# Tuning a minibinder for a bacterial DUF5655 protein

The target is a bacterial DUF5655 domain-containing protein.

Target sequence: MDSSVLLFFEKMPQALPIYEAFTKRLLKELGPVQVKVQKSQIAFSNRYQFAFIWHPSRRFRGRKGVYMVVTFGVSHRIEDSRIEKATEPYPNRWTHHVIVQSADEIDDKLMGWIREAYEFALVK

Starting binder: LKGLTPKQLEFYEEVMMVSGPEMAFGGPPKDSPEYKKVEAKIMRKAMKKIKKMAENGEENASFLDLDLNVDDDQ

Co-folded model of the target and the binder:
């Protein structure tokens, strides 16, 4: 476990198992990935940043307990109930946010979306 | 950005981090007109929400409450 990751989760250590489940699958299932731990996010990149995780400074409306947010970018809008928010700040660049509250939610659907983001970053 | 309470500043910084052109693009230079236009739009929307929160006495806002779609330009 990288010490910078432990520091990132210092104030919410209960989210660490969720992060560990996410990165375990990410590193196993994708090609080369650079992981950069920053003050307010942990970023995942290949040619470009394709995803990051973060903790909101405030509780999202209706959310209780421990969670983290997975944010990723693709060229199209994904319509799914698990997409908490999707924005298009620049044409054909869609940013999606998924709230994850347990390691169980690191599943094939989520990781399929992360793979799409990874592959988009390679060719865009 | 001067005059913001610590809670308002946290919200502003969070919105800029998760909605900024850097995440969306992987492309345009920070000094480009395209980057600056998107950044200004997001900043305007964040500040509008902060003003409405202050008027309503609301303390708990999320970037989820913002409409950041590109077709909202006037």
């Amino acid at each position: 476990m990288d010490s910078s990751v432990l520091l990132f989760f210092e104030k919410m250590p209960q989210a660490l198992p969720i992060y560990e489940a996410f990165t375990k699958r990410l590193l196993k299932e994708l090609g080369p990935v650079q992981v950069k731990v920053q003050k307010s996010q942990i970023a995942f990149s290949n040619r470009y940043q394709f995803a990051f995780i973060w903790h909101p400074s405030r509780r999202f409306r209706g959310r209780k307990g421990v969670y983290m947010v997975v944010t990723f970018g693709v060229s199209h809008r994904i319509e799914d109930s698990r997409i908490e928010k999707a924005t298009e700040p620049y044409p054909n660049r869609w940013t999606h946010h998924v709230i994850v509250q347990s390691a169980d939610e690191i599943d094939d659907k989520l990781m399929g979306w992360i793979r799409e983001a990874y592959e988009f970053a390679l060719v865009k | 950005l001067k005059g913001l309470t610590p809670k308002q500043l946290e919200f502003y910084e969070e919105v800029m981090m998760v909605s900024g052109p850097e995440m969306a693009f992987g492309g345009p230079p920070k000094d480009s007109p395209e980057y600056k236009k998107v950044e200004a739009k997001i900043m305007r929307k964040a500040m509008k929400k902060i003003k409405k929160m202050a008027e309503n006495g609301e303390e708990n806002a999320s970037f989820l409450d913002l409409d950041l779609n590109v077709d909202d330009d006037q």

All structures and binding outcomes here are computed predictions, not measurements.

## Mutant 1

Q: The binder's Val38, in helix 2, rests on target Pro89, and its loop residue Asp65 forms a salt bridge with target Arg61. What do Val38 to Lys and Asp65 to Asn do?

A: The mutant is predicted to bind more weakly. Its placement is uncertain, so losing the charge pair is only a possible cause.

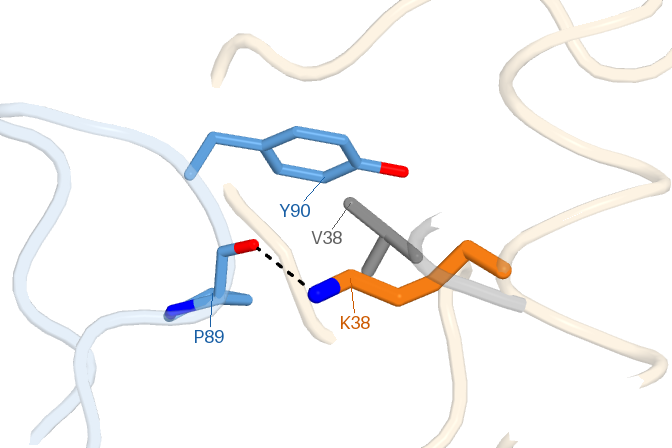
Val38 to Lys, with the old side chain gray, the new one orange, and target Pro89 and Tyr90 blue. Dashes in these pictures mark polar contacts in a single prediction; the text counts only contacts that most of the models share.

## Mutant 2

Q: In binder helix 1, Glu14 hydrogen-bonds to target Ser57, and the Phe25 backbone to target Lys124. What about Glu14 to Ile with Phe25 to Asn?

A: Predicted binding is far weaker, and no reliable pose emerges. Ile cannot make side-chain hydrogen bonds and Asn gives up a hydrophobic ring, so either could be responsible.

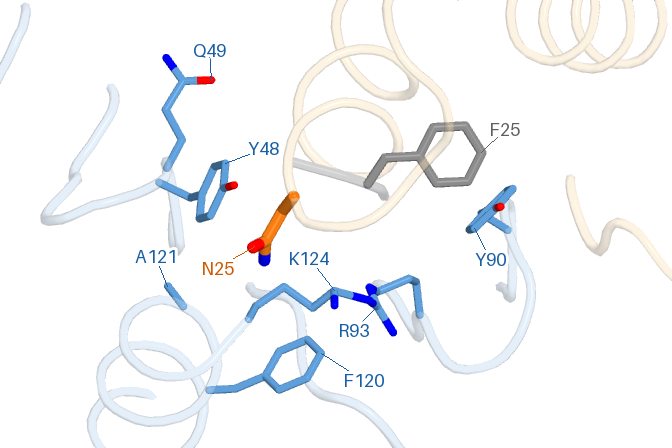
Phe25 to Asn near target Gln49, Phe120 and Lys124.

## Mutant 3

Q: Binder Val38 touches target Pro89, while loop residue Leu64 lies against target Phe60, Glu84 and Lys85. How do Val38 to Ile and Leu64 to Lys fare?

A: Predicted binding is about the same. Ile38 meets target Tyr90, and Lys64 finds no lasting partner. Gains and losses may cancel, and the starting design stays.

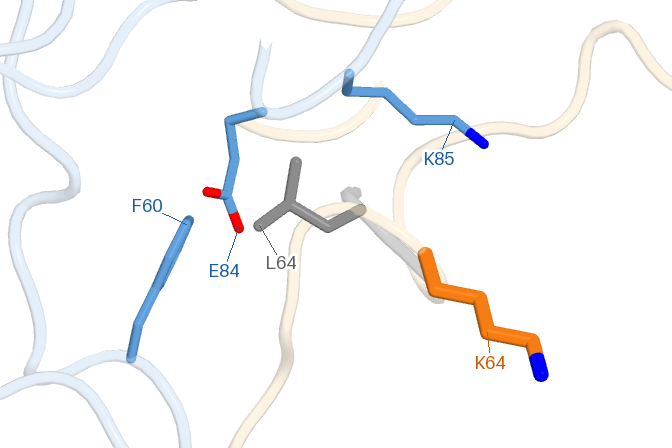
Leu64 to Lys beside target Phe60, Glu84 and Lys85.

## Mutant 4

Q: Binder Glu10, in helix 1, touches target Ser57, and Leu64 sits against target Phe60. What follows from Glu10 to Trp and Leu64 to Arg?

A: Binding is less likely, by the model. With no dependable pose, contacts cannot explain why.

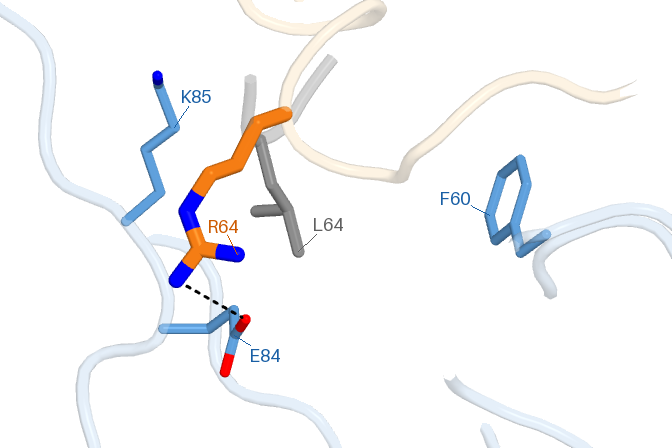
Leu64 to Arg beside target Phe60, Glu84 and Lys85.

## Mutant 5

Q: In the binder's tail loop, Ser62 touches target Phe60 and Asn69 grazes the target around Thr87. What happens with Ser62 to Ile and Asn69 to Met?

A: Weaker binding is predicted, with no clear placement. These exposed-looking positions may prefer small polar side chains, but the cause is unresolved.

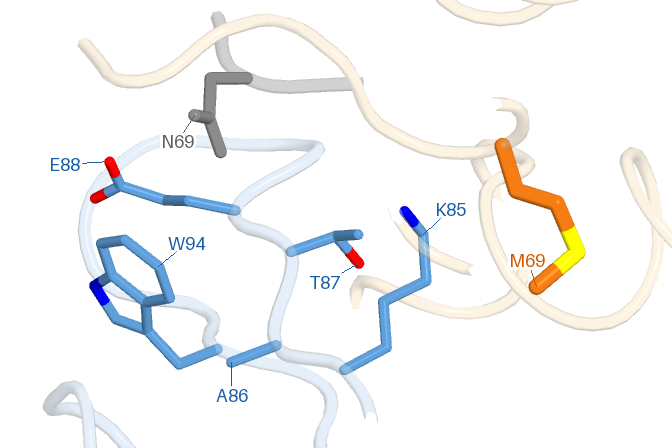
Asn69 to Met, laid onto the earlier pose, near target Ala86, Thr87 and Glu88.

## Mutant 6

Q: Binder Pro21, in helix 1, makes no consistent contact with the target. What does Pro21 to Met do?

A: This mutant is predicted to bind far more tightly and becomes the best design so far. Met21 lies against target Gln41, Phe52 and Trp54. Binder Glu22 gains hydrogen bonds to target Thr87 and Thr95, although binder Glu14 loses contacts. The flexible, nonpolar Met probably covers an aromatic patch that Pro could not reach, and removing proline may also ease the helix.

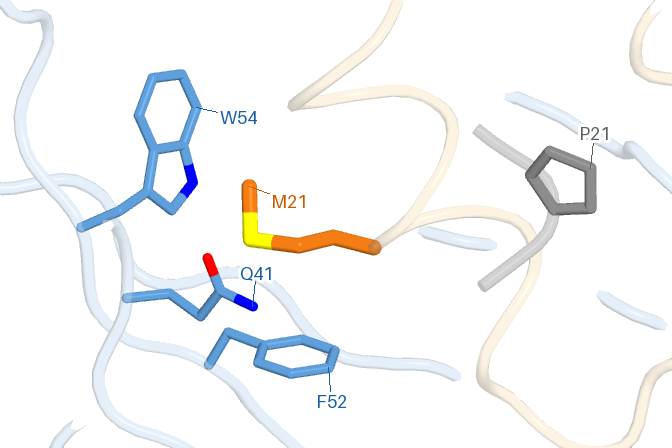
Pro21 to Met at target Gln41, Phe52 and Trp54, with the old binder laid onto the new pose.

## Mutant 7

Q: In helix 1, binder Glu22 now hydrogen-bonds to target Thr87 and His97, and Phe25 nestles among target Phe50, Phe52 and Phe72. What about Glu22 to Thr with Phe25 to Met?

A: The pair is predicted to bind more weakly. Met25 keeps to the aromatic patch, while Thr22 touches target Pro89 and Thr95 but no longer Thr87 or His97. Its shorter reach may be the cost.

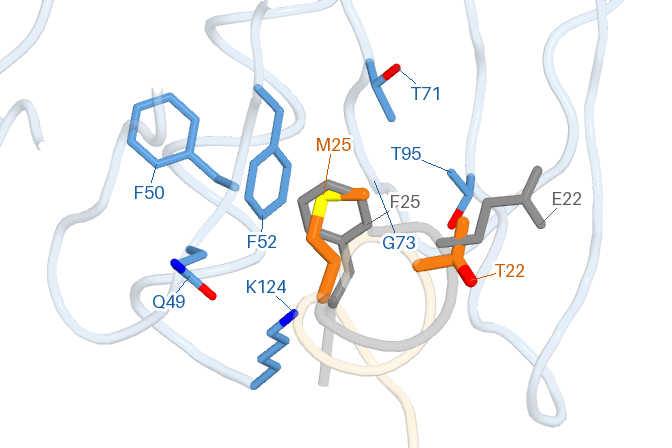
Phe25 to Met and Glu22 to Thr near target Phe50, Phe52 and Thr95.

## Mutant 8

Q: Binder Met17, in helix 1, touches target Ser40 and Trp54, and Phe25 occupies the target's Phe50 patch. How do Met17 to Gln and Phe25 to Leu compare?

A: Predicted binding hardly changes, and neither is kept. Gln17 trades target Trp54 for a hydrogen bond to the Ser40 backbone. Leu25 still reaches the target's phenylalanines, suggesting that a ring is optional here.

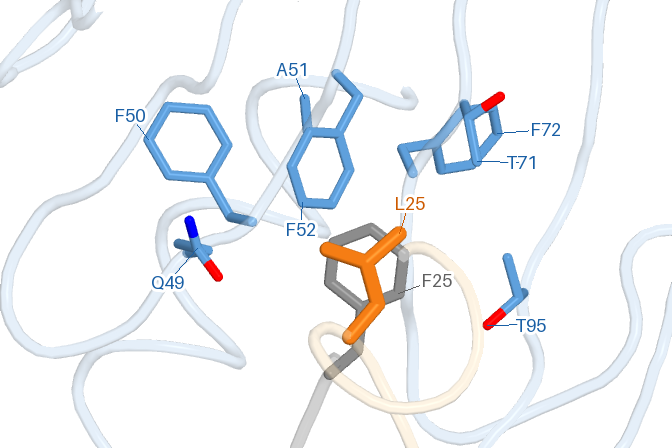
Phe25 to Leu among target Phe50, Phe52 and Phe72.

## Mutant 9

Q: Binder Val15, in helix 1, has no regular target partner, whereas Glu22 bonds to target Thr87 and His97. What comes of Val15 to Ala and Glu22 to Thr?

A: By the model, this mutant is less likely to bind. Thr22 again gives up those hydrogen bonds. The repeat casts suspicion on it, though it is never tested alone.

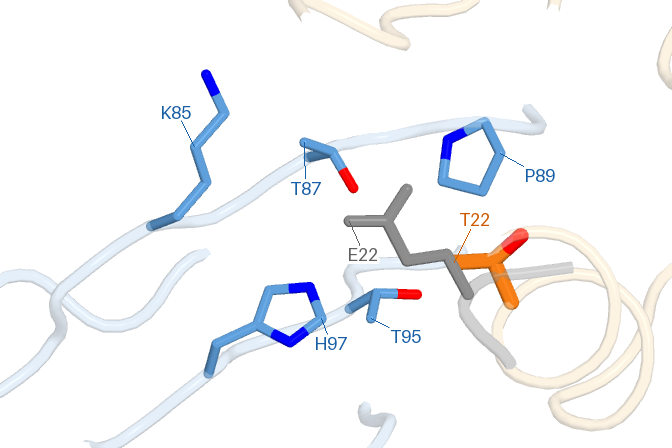
Glu22 to Thr near target Thr87, Pro89, Thr95 and His97.

## Mutant 10

Q: The binder's loop residue Phe63 touches target Trp54, Phe60, Lys85 and His97. Does Phe63 to Tyr matter?

A: Modelled binding stays about level, so Phe remains. Tyr63 keeps only target Lys85, but binder Glu14 regains target Trp54, which may help compensate.

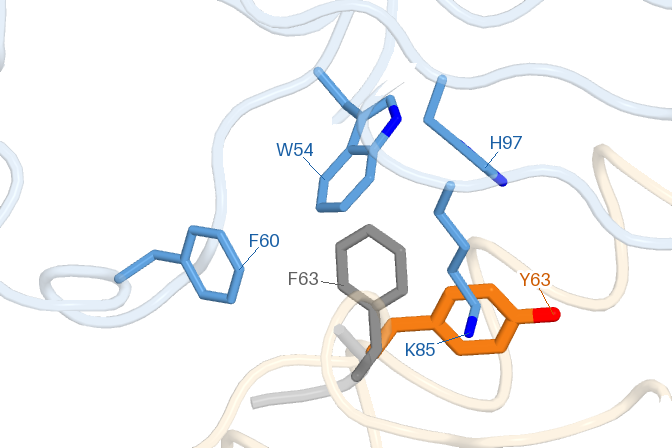
Phe63 to Tyr near target Trp54, Phe60, Lys85 and His97.

## Mutant 11

Q: Binder Leu66, in the tail, hydrogen-bonds through its backbone to target Lys85. What does Leu66 to Asn change?

A: The mutant is about as likely to bind, by the model, and is set aside. Asn66 only brushes target Lys85, which gains a possibly offsetting salt bridge with binder Glu22.

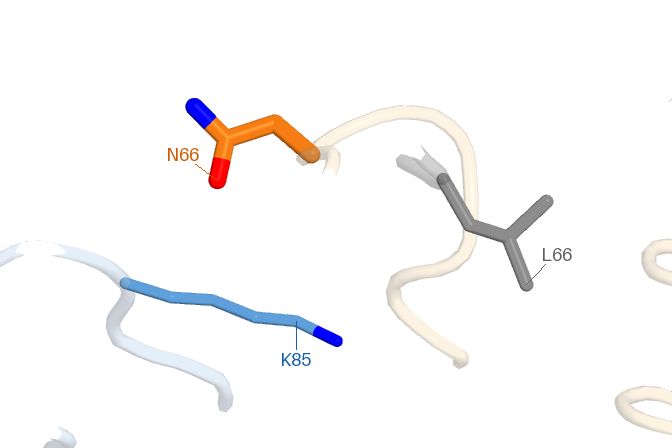
Leu66 to Asn beside target Lys85, with the old binder laid onto the new pose.

## Mutant 12

Q: Binder Glu22 bonds to target Thr87 and His97, and the backbone of loop residue Gly26 to target Arg93. What about Glu22 to Thr with Gly26 to Phe?

A: Predicted binding is much the same, so neither carries forward. Thr22 hydrogen-bonds to target Thr95, and Phe26 spreads across target Tyr90, Trp94 and Phe120. Other binder residues lose hold of Tyr90, perhaps cancelling the gain.

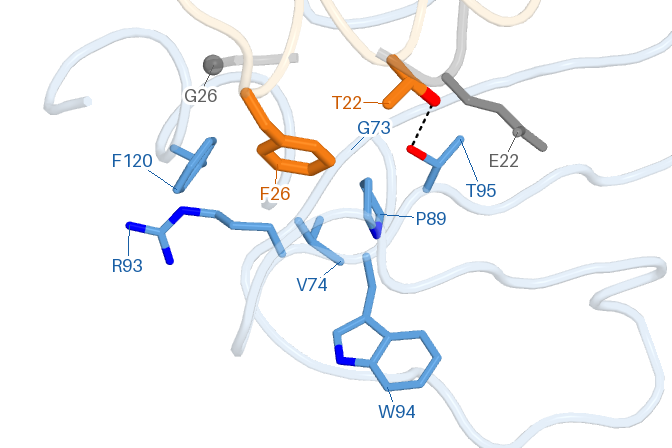
Gly26 to Phe and Glu22 to Thr near target Pro89, Trp94, Thr95 and Phe120.

## Mutant 13

Q: Binder Glu22 lies across target Thr87, Thr95 and His97, while loop residue Asn60 has no stable target contact. What do Glu22 to Met and Asn60 to Asp do?

A: Tighter binding is predicted, making this the best design so far. Met22 covers target Thr87, Pro89 and Thr95, so a long nonpolar chain can apparently stand in for Glu's hydrogen bonds. Asp60 meets target Arg58 and Arg59, where negative charge should be welcome. Either substitution could supply the gain.

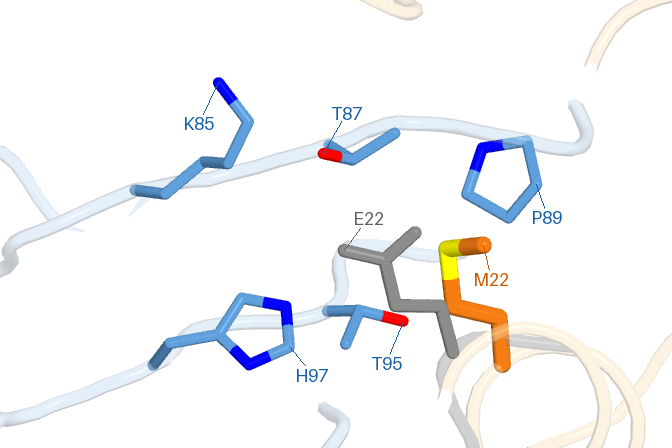
Glu22 to Met near target Thr87, Pro89 and Thr95.

## Mutant 14

Q: Binder Glu10 now forms salt bridges with target Arg58 and Arg61, and Phe63 touches target Lys85 and His97. How do Glu10 to Asp and Phe63 to Leu fare?

A: The mutant is predicted to bind far more weakly. Asp10 pairs with target Arg59 instead, and Leu63 moves to target Trp54. Both substitutions look conservative, but the smaller side chains may not reach the old partners.

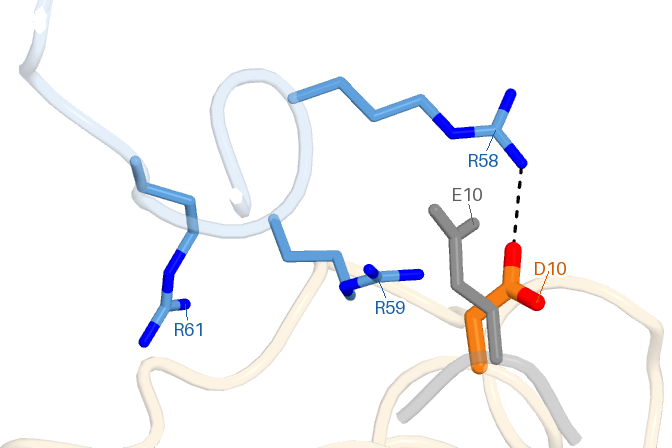
Glu10 to Asp near target Arg58, Arg59 and Arg61.

## Mutant 15

Q: Binder Phe63 rests on target Lys85 and His97, and Asp65 pairs with target Arg59. What follows from Phe63 to Glu and Asp65 to Glu?

A: Binding becomes less likely, by the model. The binder shifts, Glu63 loses steady contact, and Glu65 pairs with target Arg61. Losing the ring plausibly hurts, since Tyr is tolerated at position 63 while the Leu mutant also falls back.

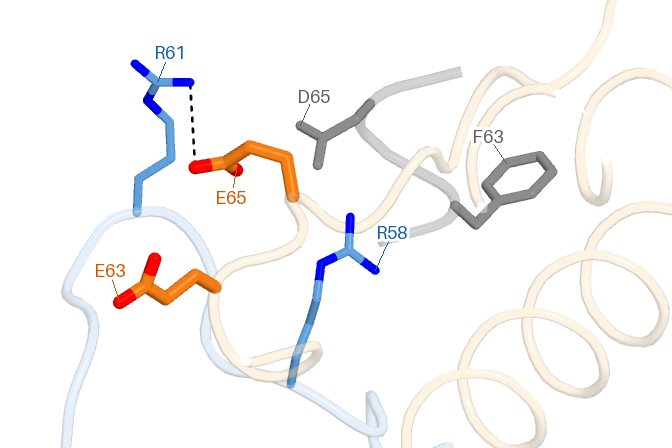
Asp65 to Glu and Phe63 to Glu near target Arg58 and Arg61, with the old binder laid onto the new pose.

## Mutant 16

Q: Binder Phe25 sits among target Phe50, Phe52 and Phe72, and tail residue Val70 now lacks a steady partner. What about Phe25 to Met with Val70 to Asp?

A: This pair is predicted to bind more tightly and gives the best design so far. Met25 retains those aromatic neighbours, Asp70 stays unengaged, and binder Pro29 gains target Tyr90. The contacts do not clearly explain the gain or show which substitution earns it.

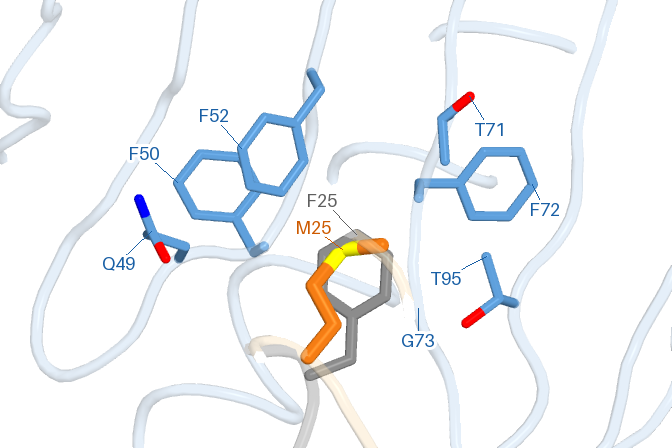
Phe25 to Met among target Phe50, Phe52 and Phe72.

## Mutant 17

Q: Binder Met22 covers target Thr87, Pro89 and Thr95, while Gly26 skims target Pro89, Tyr90 and Arg93. What do Met22 to Thr and Gly26 to Phe bring?

A: Modelled binding weakens. Phe26 again reaches target Trp94 and Phe120, but Thr22 misses target Thr87 and binder Pro29 leaves target Tyr90. The added ring seems not to repay those losses.

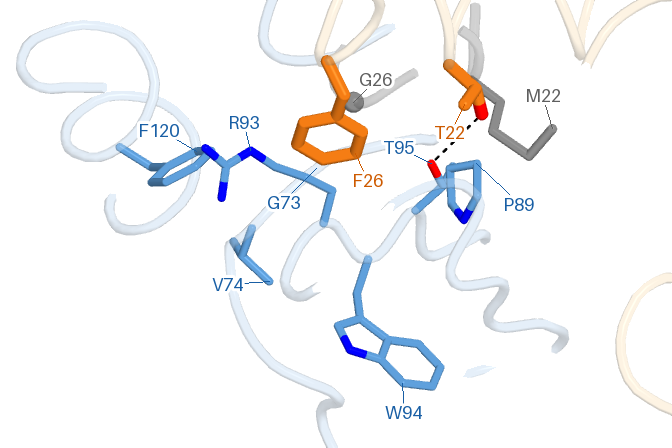
Gly26 to Phe and Met22 to Thr near target Pro89, Trp94, Thr95 and Phe120.

## Mutant 18

Q: Binder Val18, in helix 1, leans on target Trp54, and Gly26 lies lightly by target Arg93. What happens with Val18 to Phe and Gly26 to Val?

A: Binding is far less likely, by the model. Val26 adds contacts, including target Gly73 and Thr95, but Phe18 loses Trp54 and binder Pro29 again loses Tyr90. Phe may be too bulky here, or branched Val may strain a turn suited to glycine.

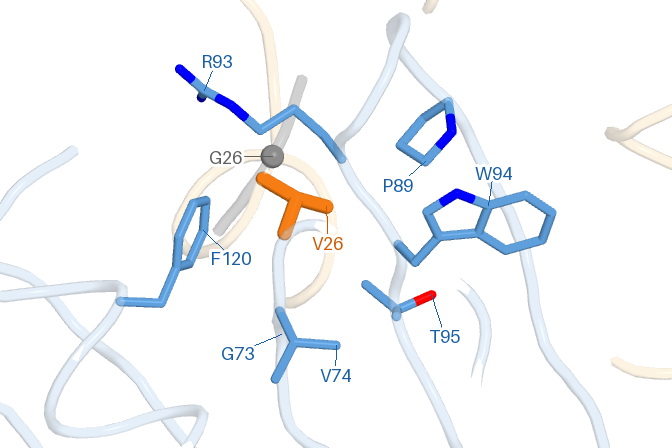
Gly26 to Val near target Gly73, Pro89, Arg93 and Thr95.

## Mutant 19

Q: Binder Lys7, in helix 1, has no persistent target contact, and Asp60 touches target Arg58. How do Lys7 to Tyr and Asp60 to Trp fare?

A: Weaker binding is predicted. Both new rings lie against target Arg58, but may suit this arginine-rich loop less well than a negative charge does.

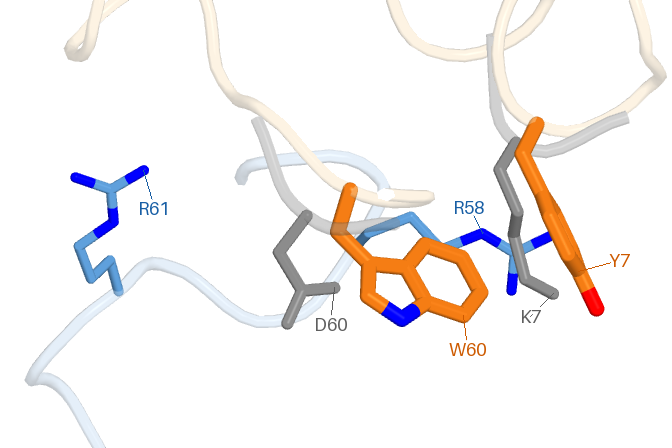
Asp60 to Trp and Lys7 to Tyr near target Arg58 and Arg61.

## The final design

The overall best is mutant 16, predicted to bind far more tightly than the start, with a confidently modelled interface. It carries Pro21 to Met, Glu22 to Met, Phe25 to Met, Asn60 to Asp and Val70 to Asp.

Final binder: LKGLTPKQLEFYEEVMMVSGMMMAMGGPPKDSPEYKKVEAKIMRKAMKKIKKMAENGEEDASFLDLDLNDDDDQ

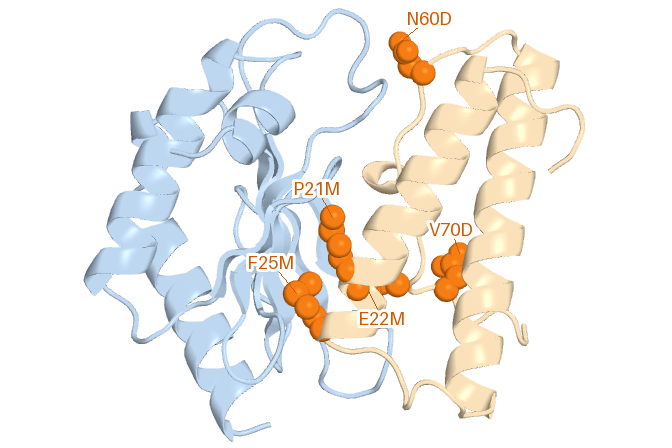
The final complex, with the target pale blue, the binder pale orange and the changed side chains as orange spheres.

## What this target wants

The predictions favor a nonpolar helix face against the target's aromatic strands. Binder Met17, Val18 and Met21 gather around target Trp54, with Met21 the only gain traced to a single substitution. Binder position 25 suits Met, Phe or Leu against target Phe50, Phe52 and Phe72, and position 22 suits a chain long enough to reach target Thr87.

Around that core, the predictions favor binder Glu14 hydrogen-bonding to target Ser57, an acidic position 60 near target Arg58, and an aromatic position 63. The binder's tail adds backbone hydrogen bonds from Leu64 and Leu66 to target Lys85.

They disfavor Pro at binder position 21. Paired substitutions also suggest avoiding Thr at 22, Asn at 25, bulk at 18, a shorter acid at 10 and loss of the ring at 63. Enlarging Gly26 adds contacts, but no mutant that does so improves predicted binding.